# Editing a minibinder against a lipocalin-like protein

The target is a lipocalin-like domain-containing protein from Flavobacteriaceae.

Target sequence: MVLNKIYFIIILLFYNYNNFSNCEDFKYGSYSINMENESEIYYQIERTKTSQIETNEYDEKVFYSIKWISDCSFIQKFDKNKMKLTDEMKMINNDGGIVVELLNKEDDNCILYQSYVKNFKELSLRNGMFCKINIKVKNK

Starting binder sequence: MTKRERRELIDRLFEILAELEFLYSIARKESGDDPNDPAVKRLSAMIRTVKELIFFYRAAGGELFDPFNQ

All structures and binding effects described here are predicted by computation, not measured in a laboratory.

## F55W

What happens when F55, in the binder's second helix, grows into tryptophan?

Result: Computed binding goes down. W55 keeps the contacts with target M91, V117, F120, L123 and S124 and adds I92. The contacts alone do not explain the loss, though the larger ring may fit less comfortably.

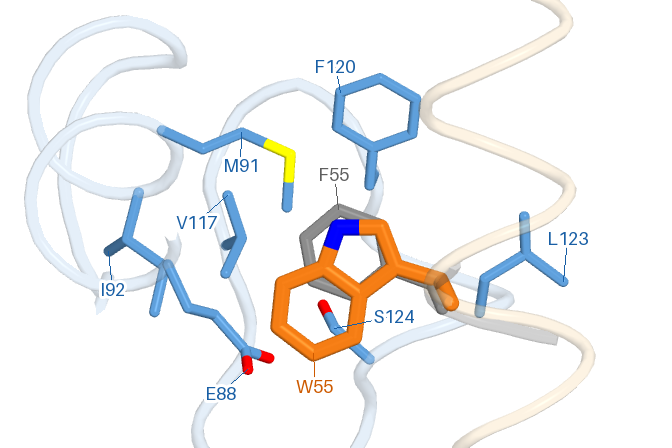
F55W, with the old side chain gray, the new one orange, and target residues including M91, I92 and F120 blue. The close-ups each come from a single predicted structure, whose polar contacts are dashed; the text counts only contacts that most of the models share.

## R58L

How does leucine fare in place of R58 in the binder's second helix?

Result: The edit is expected to help, and this mutant becomes the reference. A salt bridge to target E88 gives way to packing against the same residue. Binder F65 also gains target Y116, V117 and S124, so the benefit may be partly indirect.

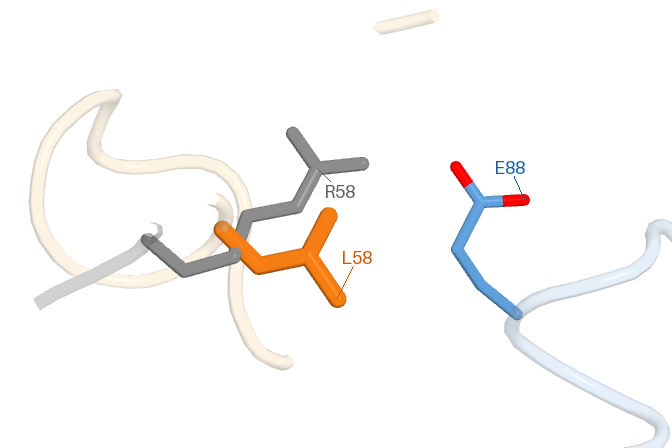
R58L beside target E88.

## F65G and Q70M

What if the binder's C-terminal loop takes both F65G and Q70M?

Result: Computed binding goes up, and both edits join the reference. Glycine gives up the ring's broad contacts, including target I92 and V117. Where Q70 only grazed target T86, M70 lies against E88, M89 and I92. Methionine may supply a new hydrophobic anchor, but neither edit is tested alone.

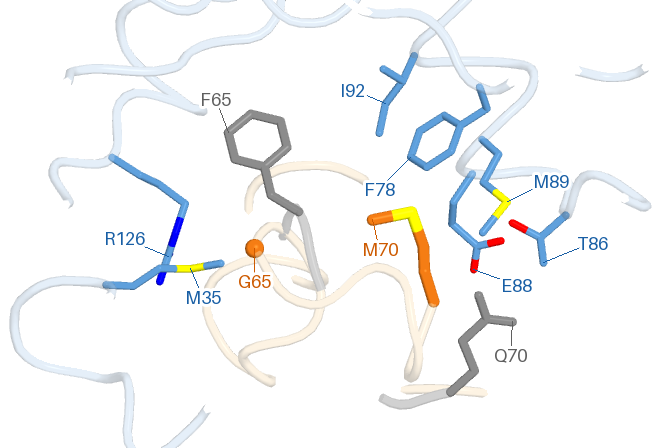
F65G and Q70M with target residues including E88, M89, I92 and R126.

## D66N

Does it matter if D66, in the binder's loop, becomes neutral asparagine?

Result: The edit is predicted to be harmless but brings no gain, so the reference stays. N66 rests against target I41 and loses the hydrogen bond to target Y43. The backbone of binder G65 bonds to Y43 instead, which may compensate.

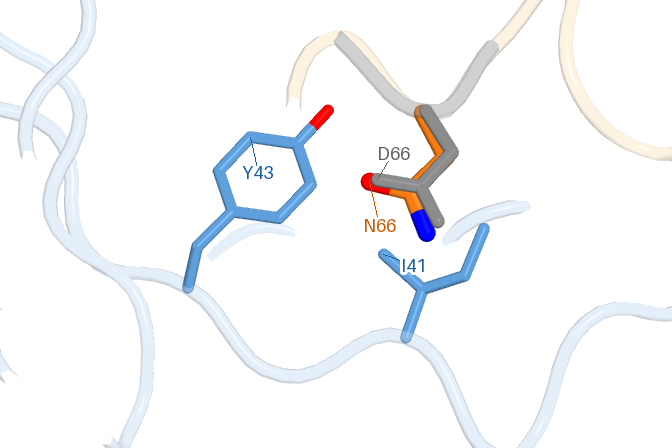
D66N near target I41 and Y43.

## F14L and F68Y

What comes of pairing F14L in the binder's first helix with F68Y in its loop?

Result: The pair is expected to hurt badly. L14 keeps target D87 and E88 but loses M91. F68 lay against target Y43, E54, T55, N56, E60, K61 and V62, whereas Y68 only brushes E54 and Y64. The added hydroxyl may not fit there, although either edit could be responsible.

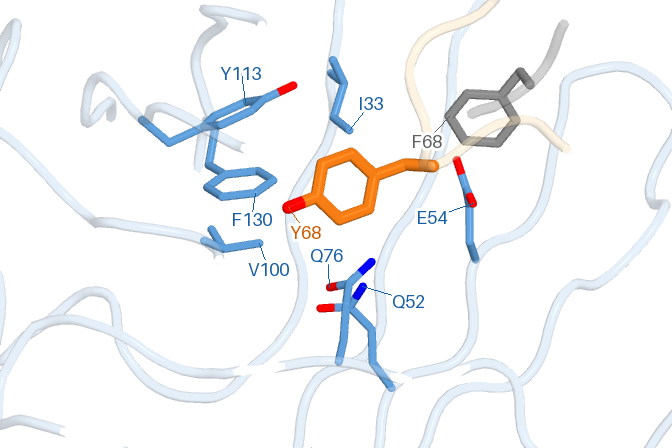
F68Y, with the old binder overlaid on the new pose, near target residues including Q52, E54 and Y113.

## E52D and A59L

How does the binder's second helix respond to E52D together with A59L?

Result: Computed binding goes down sharply. The shorter D52 keeps target L123 but loses F120. A59 had no stable contact, and L59 only skims target L123 and R126. Lost reach, added bulk or aspartate's poorer fit to helices could each contribute.

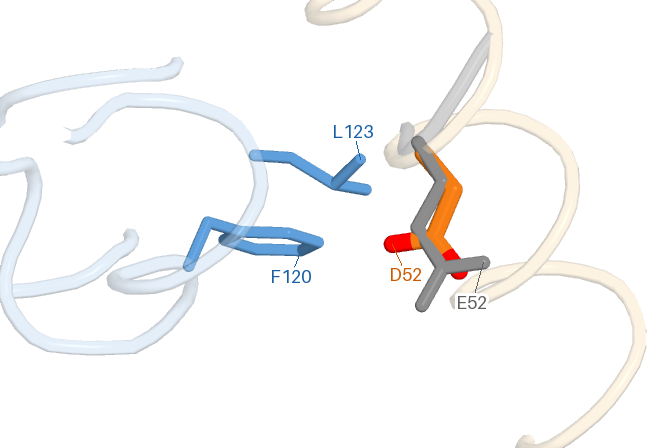
E52D beside target F120 and L123.

## D66F

What does an aromatic ring do in place of the binder's loop residue D66?

Result: It is predicted to be harmful. The hydrogen bond to target Y43 disappears and the binder shifts, with F66 meeting target Q76, Y113 and S115. Binder P67 loses target V62 and F78, suggesting that the ring draws the loop out of position.

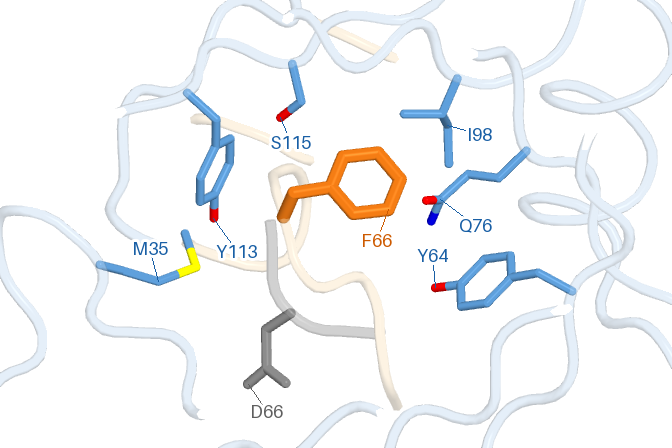
D66F, with the old binder overlaid on the new pose, near target residues including Q76, Y113 and S115.

## I10H

What if histidine replaces I10 in the binder's first helix?

Result: This edit is expected to hurt. Both side chains make only glancing contact with target E88, so the interface offers no explanation. Isoleucine may better support the binder's own fold.

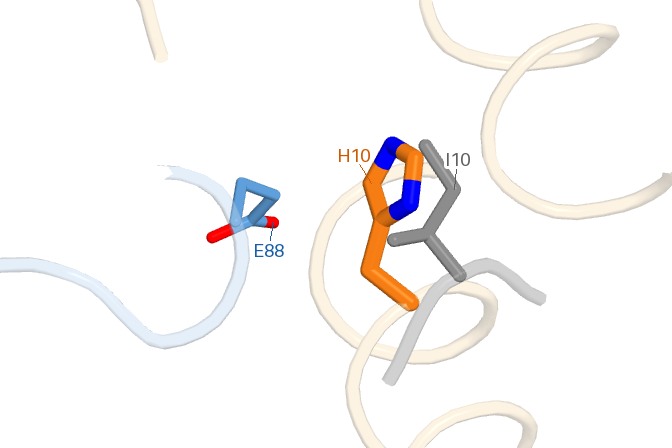
I10H near target E88.

## L58K

How does lysine compare with leucine at position 58 of the binder's second helix?

Result: It is predicted to be helpful, making this mutant the reference. K58 keeps the packing against target E88 and adds a salt bridge to it. Lysine's hydrocarbon stem and charged tip seem to combine what leucine and arginine offered separately.

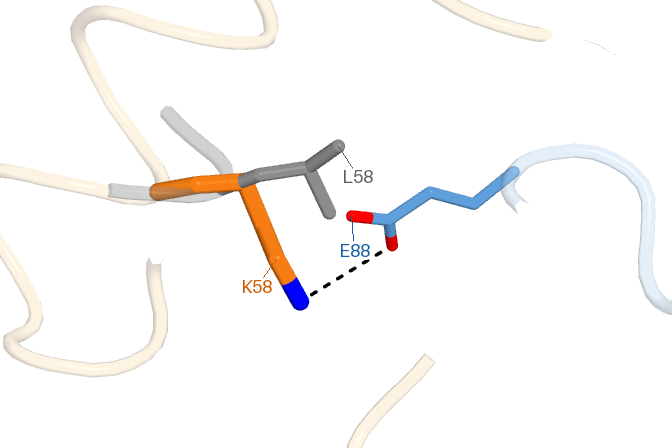
L58K beside target E88.

## P67I

What follows when the binder's loop residue P67 becomes isoleucine?

Result: Computed binding goes far down. Proline sat against target Y43 and V62, while I67 meets E88 and I92 in a shifted pose. Binder D66 and F68 both lose target Y43, so proline's rigidity probably holds its neighbours in place.

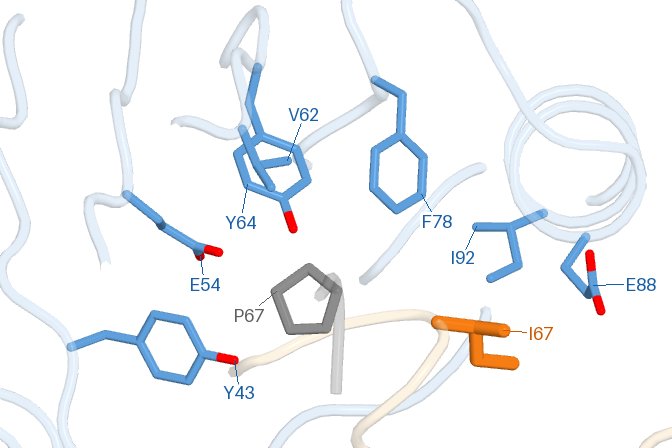
P67I with target residues including Y43, V62, E88 and I92.

## D66N and F68M

How does the binder's loop fare with D66N and F68M together?

Result: The pair is predicted to be very harmful. The binder moves, and N66 trades target Y43 for M35. M68 leaves the ring's site, touching target F130 and making a backbone hydrogen bond to Y64. Since D66N alone was neutral in an earlier reference, losing F68 is the likelier cause.

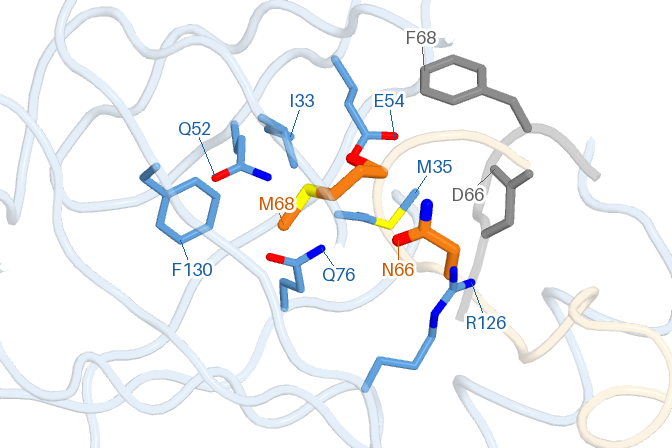
F68M and D66N, with the old binder overlaid on the new pose, near target residues including M35 and F130.

## F55Y

What is the effect of adding a hydroxyl to F55 in the binder's second helix?

Result: The edit is expected to hurt greatly. Y55 gains target I92 and a hydrogen bond to D95, but loses L123. That bond may not repay the cost of burying a polar group in a largely hydrophobic site.

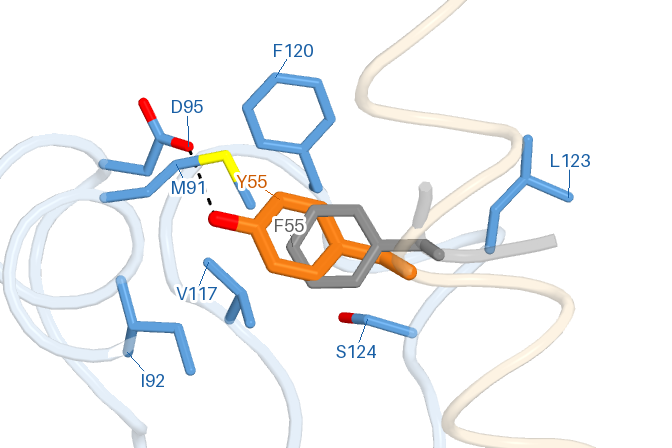
F55Y among target residues including M91, D95 and F120.

## K41R and M70Q

What if K41R, in the binder's second helix, accompanies a return to glutamine at its last position?

Result: Computed binding goes down. Neither residue at 41 engages the target consistently. Q70 touches target T86 and hydrogen-bonds to E88, but gives up F78, M89 and I92. That hydrophobic loss is the likelier cause, though the edits are not separated.

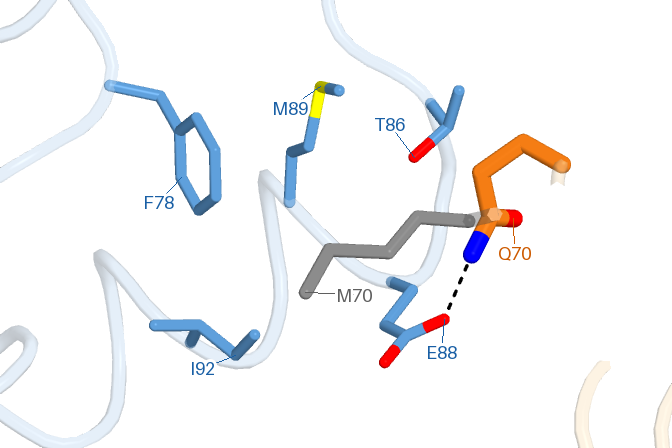
M70Q with target F78, T86, E88, M89 and I92.

## F14D

How does aspartate do in place of F14 in the binder's first helix?

Result: It is predicted to be severely harmful. F14 covered target D87, E88 and M91, but the mutant cannot be placed reliably, so its contacts are unknown. Losing the ring and putting a negative charge beside two acidic residues are plausible reasons.

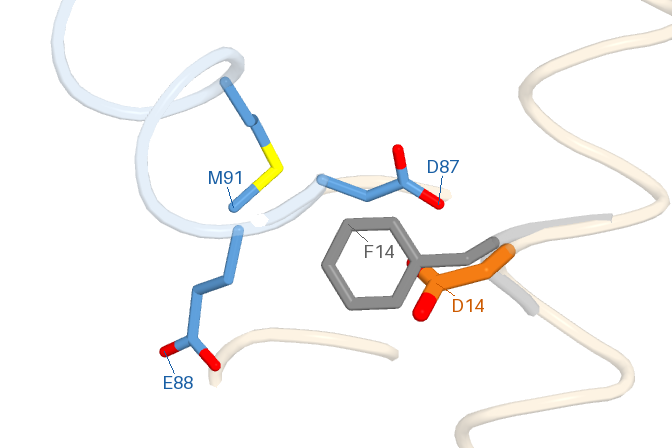
F14D, with the mutant overlaid on the earlier pose, beside target D87, E88 and M91.

## L64E

What happens when the binder's loop residue L64 becomes glutamate?

Result: Computed binding goes down steeply. Leucine lay against target S124 and R126, with a backbone hydrogen bond to R126. Despite its complementary charge, E64 finds no lasting partner, and the binder shifts. Leucine's packing may help seat the whole loop.

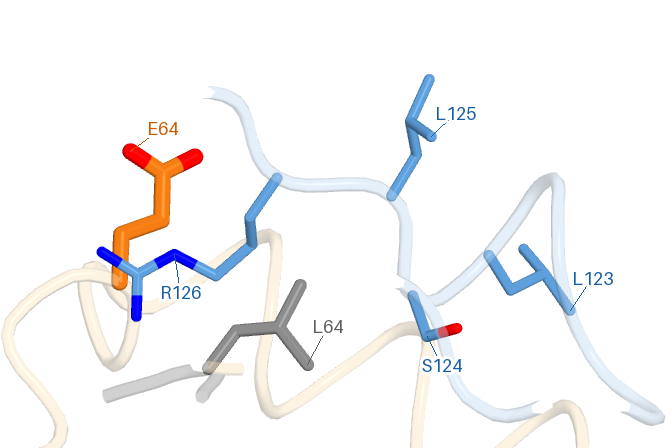
L64E near target L123, S124, L125 and R126.

## M70L

How does leucine compare with methionine at the end of the binder's loop?

Result: The swap is expected to hurt. L70 keeps target F78, E88 and M89 but loses I92, and binder D66 loses its bond to target Y43. Methionine's longer, unbranched chain probably reaches further across this patch.

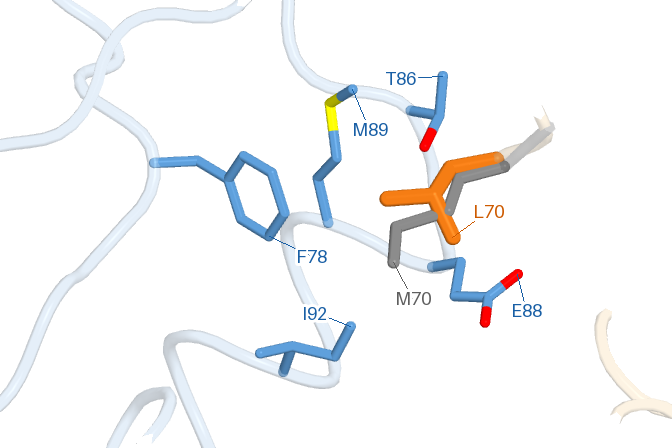
M70L with target F78, T86, E88, M89 and I92.

## The design with R58K, F65G and Q70M

The best design carries these three changes, and its predicted binding is far better than that of the starting binder, with a confidently modelled interface.

Final binder sequence: MTKRERRELIDRLFEILAELEFLYSIARKESGDDPNDPAVKRLSAMIRTVKELIFFYKAAGGELGDPFNM

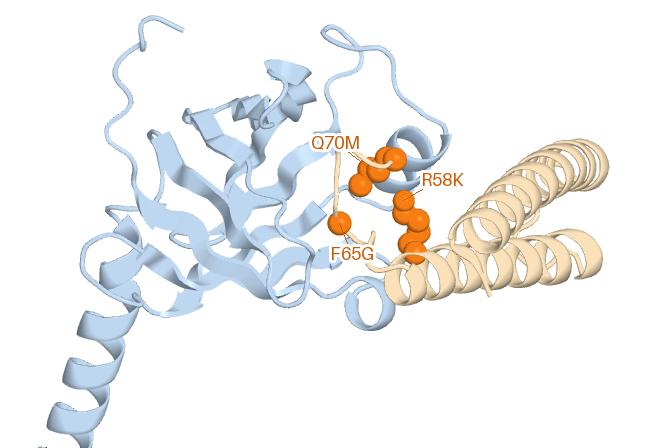
The final complex, with the target pale blue, the binder pale orange and the side chains that differ from the start as orange spheres.

## What does this target want from a binder?

On the binder's helices, the predictions favor phenylalanine at 14 and 55, both against target M91, and lysine at 58 to pair with target E88. Binder R48, K51, E52 and I54 complete this face around target M91, D95 and F120, though none is tested alone.

In the binder's loop, they favor leucine at 64 against target R126, proline at 67 and phenylalanine at 68 over target Y43 and V62, and methionine at 70 against target F78, M89 and I92, alongside glycine at binder position 65. Position 66 accepts aspartate or asparagine.

The predictions argue against larger or more polar rings at 55, acidic residues at 14 or 64, histidine at 10, leucine at 70, and loop edits that pull the binder away from target Y43.